# Reshaping an antibody's contacts with a Consotaella virulence factor

The antibody Fv studied here covers a mixed surface on a virulence factor from Consotaella, possibly one domain of a larger protein. The patch combines helices bearing acidic and small polar side chains, a short loop, and strands that expose hydrophobic groups.

Target sequence: MPTVEIEVLFWRDIPAAVTVRTPDRSTRLEMPIRFAEAIDAVSSRFTADSVSQAWRFATAQIETEDPQDAAENAVRQLDKSYGPARLNALIANDGNAV

Starting heavy (VH) and light (VL) chains: VH: QVQLVQSGAEVKKPGASVKVSCKASGYTFTKKYIHWVRQAPGQGLEYMGWINPKNGKTNYAQKFQGRVTMTRDTSISTVYMEVRRLRSDDTAVYYCATRGYSSAVWGQGTLVTVSS VL: DIVMTQSPSSLSASVGDRVTITCRASQNIRFLLHWYQHEPGKAPKLLIYAASNLKGGVTSRFSGSGSGTDFTLTISTLQPEDFATYYCLQVYRFPETFGGGTKVDIK

The predicted pose of the binder on its target:
Amino acid sequence: MPTVEIEVLFWRDIPAAVTVRTPDRSTRLEMPIRFAEAIDAVSSRFTADSVSQAWRFATAQIETEDPQDAAENAVRQLDKSYGPARLNALIANDGNAV
Amino acid sequence: QVQLVQSGAEVKKPGASVKVSCKASGYTFTKKYIHWVRQAPGQGLEYMGWINPKNGKTNYAQKFQGRVTMTRDTSISTVYMEVRRLRSDDTAVYYCATRGYSSAVWGQGTLVTVSS
Amino acid sequence: DIVMTQSPSSLSASVGDRVTITCRASQNIRFLLHWYQHEPGKAPKLLIYAASNLKGGVTSRFSGSGSGTDFTLTISTLQPEDFATYYCLQVYRFPETFGGGTKVDIK
């Protein structure tokens, strides 16, 4: 099974997107809109430079023959892990985990 | 529901000043930066800078530093953008806007005409 | 300042055509680029945020791609309401900067 890189894009501690990379190409999926809305709720209170500097990636390697499915599964797992209560806590703490 | 409503068109002579207002509604005024953008006739959009309505801090693109002043009045949820020592090439439509990562709301634009 | 070079500056196209517009940044801006549609007499309208994300309420005929320095806006099947001027905007670093614009005219 081919090894691919999964990259999760965060704004502070709020996930925004998942990218799965192979040597030949990449597949990027956005999180459901409520994540972008959470980022909006916090980031509108900060300077453009501060907002720009807060983007980070977390990466892992996985084995898969279907990069699209791997990206979709990662989005579903993050969506489940970041339920409404967790997102509200992040919003209340300037986008940061406690 | 978020809305920005700007003051009406202005006609000015070179050397004068103009002050354009932008009234915000539908959200907590102090929680979003207000950006200003202009478009001269036949030209593209040009970013001017921002104001933080909470504390009144500003940042101006270098071209506008020294001629542009942004202020706010939190009691009426309004920001002001003033251009001093107007030149004919300051003729433009001026927009205020709020933006986030995935959203943008713009005022309707204010035409400022500078002619002798 | 980060320079955004947008091309073409104008194009003529027919309804039903596929249209491709590009922006190049003078330095790496990651994915922090937005696409706007602008009609004369109206405020600019956000189409695509963060290079590839379709703004809610925007028709899926619009798509965006790219990262780093090279970015593309695509209109898959041009419609009469799509004749407008399109701008990219980098939001990576102050001052934010627009591309020069691409006017899309009916052929």

Numbering runs sequentially along each chain rather than following an antibody scheme, and binder residues are labelled heavy or light. All structures and binding effects below are computed, not measured.

At the start, heavy CDR3 hydrogen-bonds to target D40 and sets heavy Y101 against target A36, I39 and W55. Heavy CDR1 follows the target from S44 to T47. Light CDR1 covers target L9, S52 and W55, while light CDR3 reaches target D49 and S52.

## 1. Heavy R99K and light Y92H

The calculation favors heavy R99K/light Y92H over the starting design. In light CDR3, Y92 uses its backbone to hydrogen-bond with target S52, whereas H92 can use its side chain, a small polar ring well suited to a serine partner. In heavy CDR3, R99 has no lasting contact and K99 just grazes target S44, while heavy K31 loses its backbone hydrogen bond to that serine.

The histidine bond is a plausible source of the gain, but neither substitution is tested alone. Both carry forward.

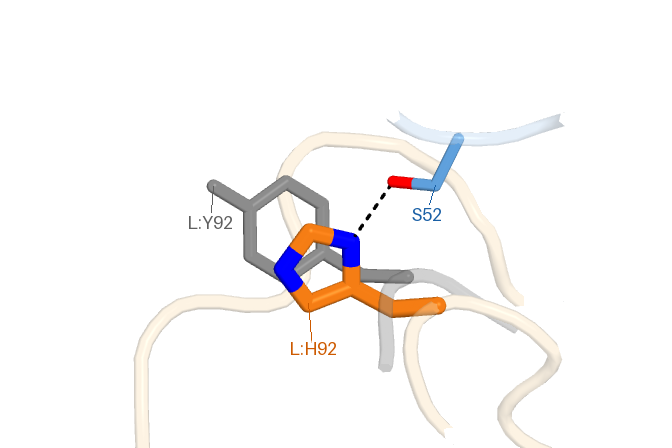
Light Y92H beside target S52, with the old side chain in gray, the new one in orange and target residues in blue. Here and below, any dashes link polar atoms that lie close in one sampled model; the text counts only contacts that most of the models share.

## 2. Light R93Q

Light R93Q probably ranks lower than the best design so far. The CDR3 arginine skims target A48 and D49, and glutamine brushes only D49. Heavy K31 also ends up near the like-charged target R45. A positive charge near the aspartate may be useful even without a firm contact, and the arginine stays.

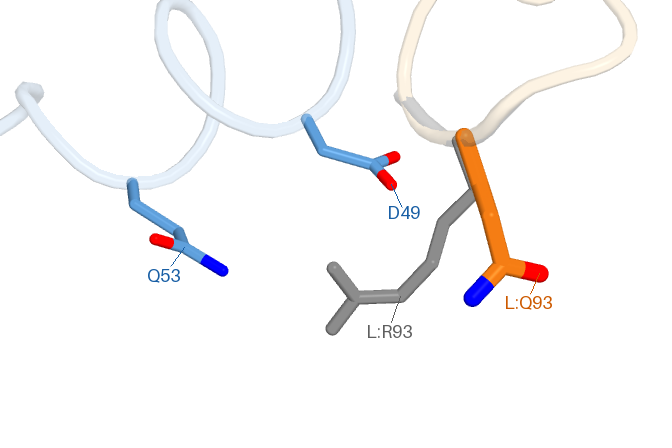
Light R93Q with target D49 and Q53.

## 3. Light N53G and V91A

Light N53G/V91A is predicted to bind more weakly. N53, in CDR2, rests against target E30, which glycine hardly reaches. Shortening V91 in CDR3 removes a faint contact with target A48.

Neighbors find new partners: light Y49 meets target I33 and A36, and light S52 hydrogen-bonds to target E30. However, heavy K32 and Y33 lose their contacts with target S44. The trade appears to be a poor one, and both substitutions are dropped.

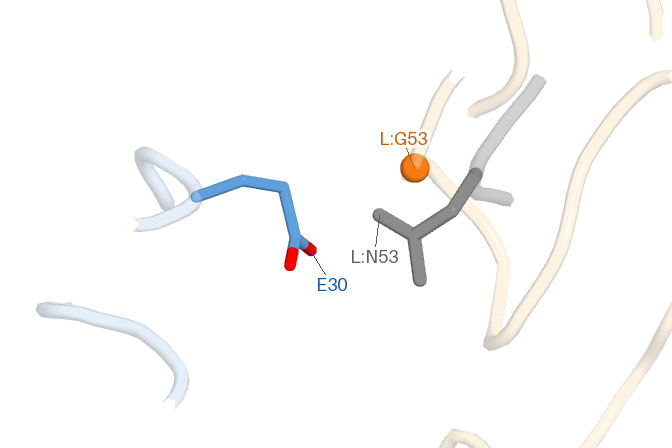
Light N53G next to target E30.

## 4. Light L32Y and R93S

The calculation strongly disfavors light L32Y/R93S and cannot place this mutant reliably on the target. In the best design so far, L32 of CDR1 fits against target S52 and W55, and R93 lies near target D49. Tyrosine may be too bulky for the leucine's space, and serine gives up the positive charge. Either could contribute, and neither is kept.

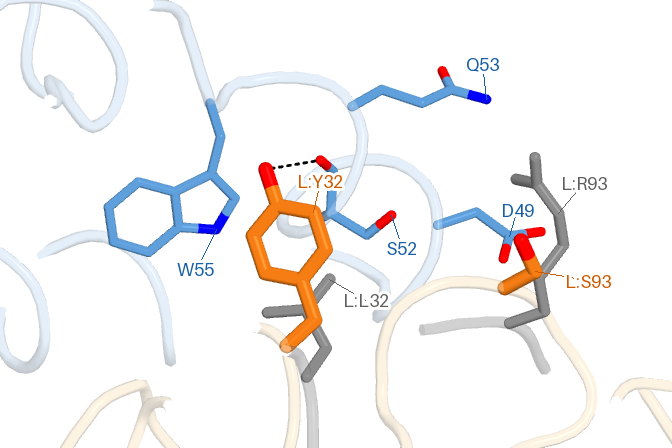
Light L32Y/R93S with target D49, S52, Q53 and W55.

## 5. Heavy K54E and light A51T

Heavy K54E/light A51T ranks higher and becomes the best design so far. Each position lies in its chain's CDR2, and neither makes a lasting target contact before or after. The charge reversal or the branched threonine might act indirectly, but the contacts offer no explanation.

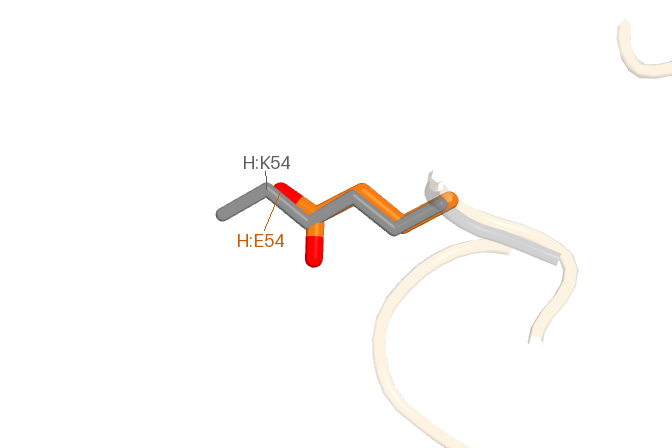
Heavy K54E, with no target residue close enough to be drawn.

## 6. Heavy Y101F

Heavy Y101F is expected to hurt binding badly. Like tyrosine, phenylalanine nestles against target A36, I39 and W55 and keeps the backbone hydrogen bond to target D40. Elsewhere, light R30 loses a hydrogen bond to the target W55 backbone, and heavy K31 settles against target R45.

Only a hydroxyl has been removed, so that group seems to matter, although the local contacts do not reveal why. Tyrosine is retained.

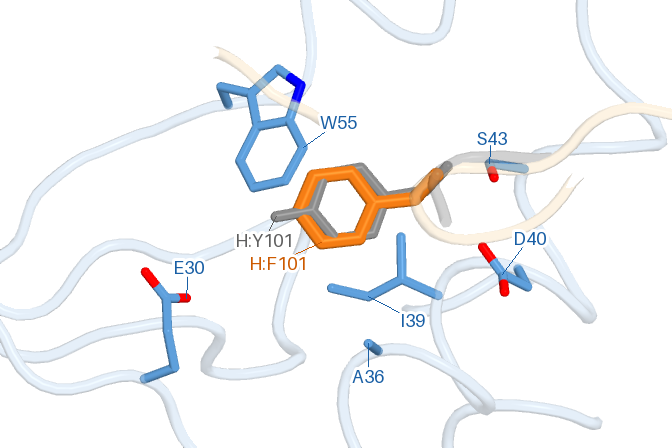
Heavy Y101F among target A36, I39, D40 and W55.

## 7. Heavy K32A and light F31V

Heavy K32A/light F31V ranks far lower, with no dependable binding arrangement. In the two CDR1 loops, heavy K32 normally leans on target S44, and light F31 covers target L9 and W55. Both replacements are shorter, and valine presumably cannot span that hydrophobic pair as a flat ring does. The pair is set aside, with the individual costs unknown.

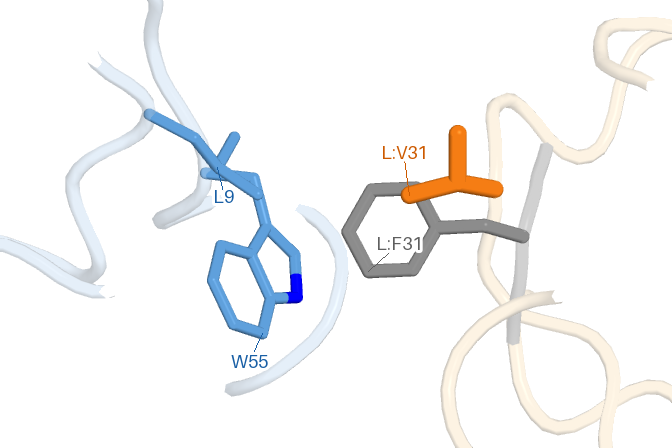
Light F31V with target L9 and W55.

## 8. Heavy Y33I

Heavy Y33I is predicted to bind more tightly and carries forward. Both side chains lie along target R45, F46 and T47, and the backbone-to-backbone hydrogen bond with target S44 survives. A compact aliphatic group may fit this stretch more comfortably than an aromatic ring, though the unchanged set of partners leaves that an inference.

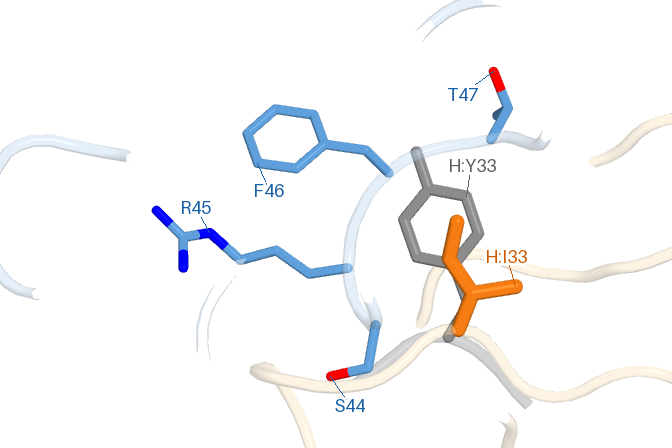
Heavy Y33I alongside target S44, R45, F46 and T47.

## 9. Heavy Y101K and light F31Y

Heavy Y101K/light F31Y is heavily disfavored, and its placement on the target is uncertain. Both original rings contact target W55. Lysine would bring a charge to the hydrophobic patch at target A36 and I39, while tyrosine would add a polar group near target L9. Either mismatch could be responsible, so the best design so far stands.

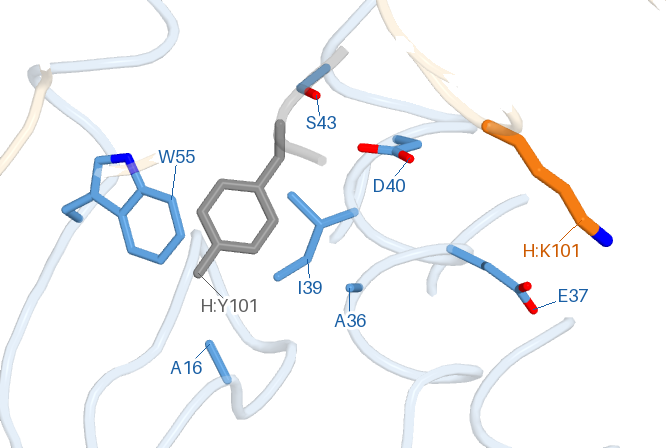
Heavy Y101K laid onto the earlier design's pose, near target A36, I39, D40 and W55.

## 10. Heavy K31Y and light F31P

Heavy K31Y/light F31P is predicted to bind much more weakly and is discarded. The heavy-chain tyrosine rests on target R45, which lysine only grazes. The light-chain proline keeps target L9 but loses W55.

Light R30 gives up its hydrogen bonds to the backbone of target S52 and W55. It instead forms a salt bridge with target E7, contacts target F57 and approaches the like-charged target R21. Light H92 also loses its bond to target S52. The new contacts apparently cannot replace the network around the tryptophan.

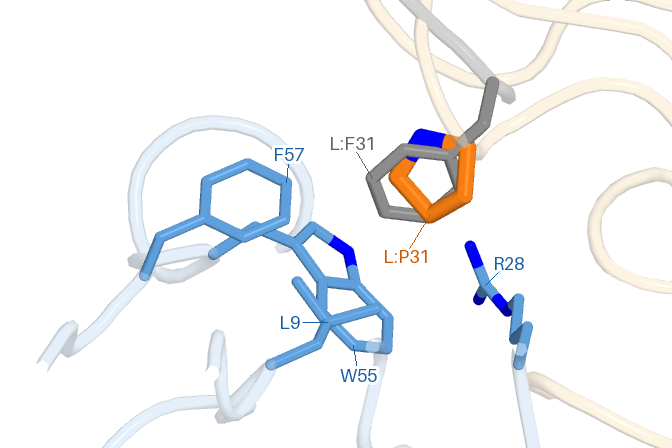
Light F31P with target L9, R28, W55 and F57.

## 11. Heavy S103R and light F31K

Heavy S103R/light F31K ranks much lower and yields no trustworthy model of the complex. Heavy S103 normally hydrogen-bonds to target D40. Arginine complements that charge but may be too long for the space, while lysine puts a charge where light F31 covers target L9 and W55. Neither substitution carries forward.

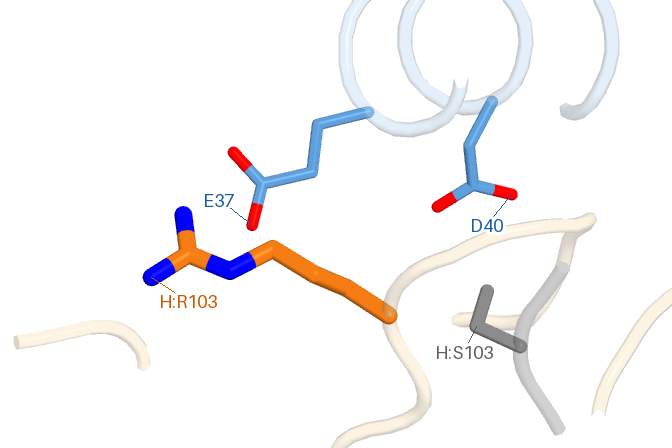
Heavy S103R near target E37 and D40.

## 12. Heavy S102I and light E96L

Heavy S102I/light E96L ranks about level with the best design so far, which stays in place. Isoleucine gives up the serine's side-chain hydrogen bond to target D40, keeps the backbone one, and lies against target A36, E37 and D40. Heavy Y101 gains contact with target D40 and a backbone hydrogen bond to target S43, and heavy S103 adds one to D40. Light position 96 only brushes target A48 either way. The added contacts may offset the lost bond.

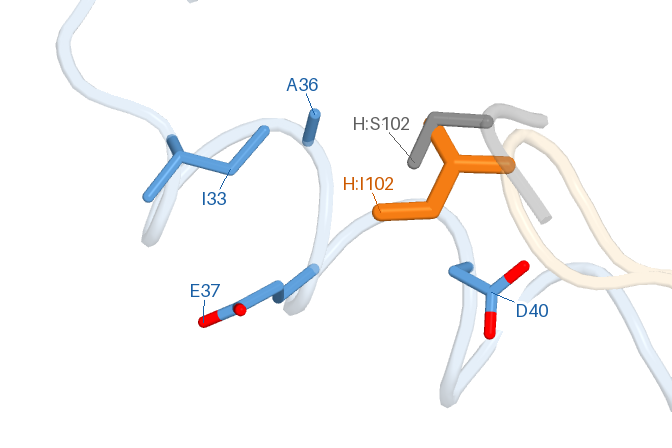
Heavy S102I with target I33, A36, E37 and D40.

## 13. Light K55R

Light K55R leaves predicted binding essentially unchanged and is not adopted. This CDR2 substitution preserves the positive charge, and neither side chain engages the target consistently.

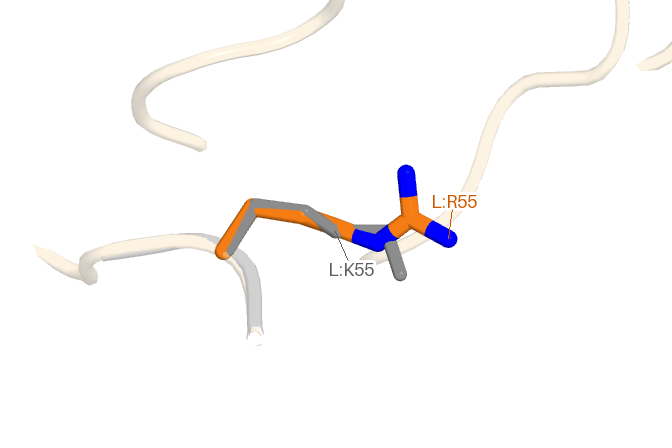
Light K55R, with no target residue near enough to appear.

## 14. Light S52A and R93F

Light S52A/R93F is expected to weaken binding substantially and is dropped. Light position 52 lacks a lasting contact in either form. Phenylalanine loses the arginine's faint contacts with target A48 and D49, and light F94 loses its backbone hydrogen bond to D49. New backbone bonds, from heavy K31 to target S44 and from light H92 to target S52, seem not to compensate. The result again suggests a role for charge near target D49, though the alanine may share responsibility.

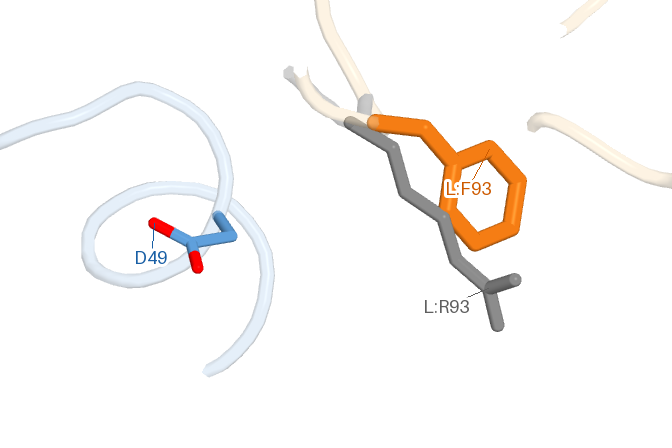
Light R93F beside target D49.

## 15. Heavy I34M

The calculation is roughly indifferent to heavy I34M, so isoleucine remains. Both side chains are hydrophobic, and neither holds a target contact at this CDR1 position.

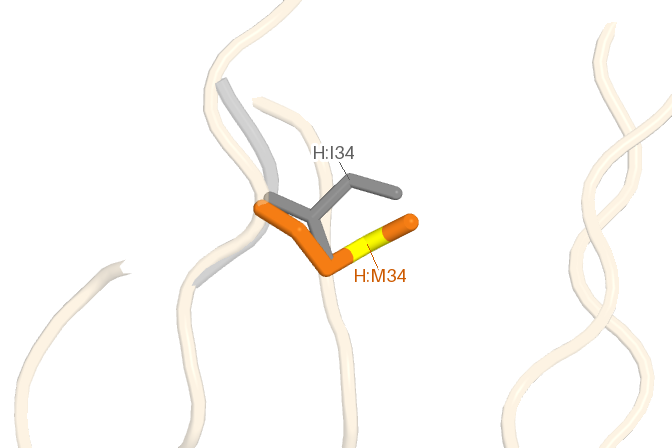
Heavy I34M, with no target residue within drawing range.

## What the predictions favor on this target

The overall best design is mutant 8, carrying heavy Y33I/K54E/R99K and light A51T/Y92H. It ranks far above the start, and its interface is modelled with confidence.

Final sequences: VH: QVQLVQSGAEVKKPGASVKVSCKASGYTFTKKIIHWVRQAPGQGLEYMGWINPENGKTNYAQKFQGRVTMTRDTSISTVYMEVRRLRSDDTAVYYCATKGYSSAVWGQGTLVTVSS VL: DIVMTQSPSSLSASVGDRVTITCRASQNIRFLLHWYQHEPGKAPKLLIYATSNLKGGVTSRFSGSGSGTDFTLTISTLQPEDFATYYCLQVHRFPETFGGGTKVDIK

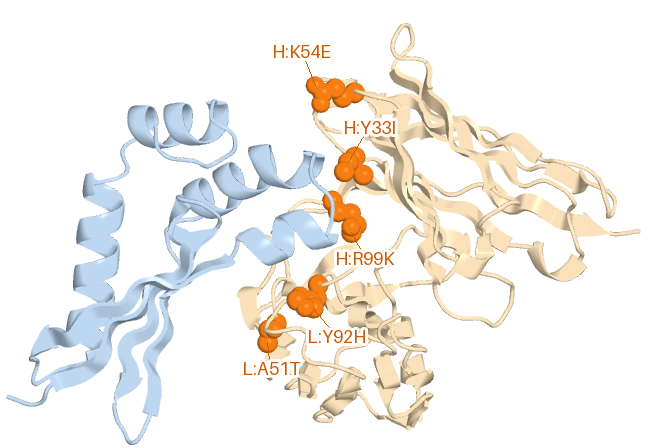
The final complex, with the target in pale blue, the binder in pale orange and side chains that differ from the start as orange spheres.

Around target W55, the predictions favor tyrosine at heavy 101, phenylalanine at light 31 and leucine at light 32, with light R30 bonding to the target backbone. Only the tyrosine's importance is isolated by a single substitution, but every mutant that replaces light F31 also ranks far lower.

Target D40 is served by the heavy CDR3 backbone and by serines at heavy 102 and 103, although isoleucine appears tolerable at 102. Along target S44 to T47, isoleucine is preferred to tyrosine at heavy 33, supported by heavy K32 and W50. On the light chain, the favored design offers H92 to target S52, the F94 backbone and nearby R93 to target D49, and N53 to target E30.

The calculations argue against shrinking the side chains around target W55 or changing their polarity, and more tentatively against removing the positive charge near target D49. Conservative swaps away from the contact surface make little predicted difference.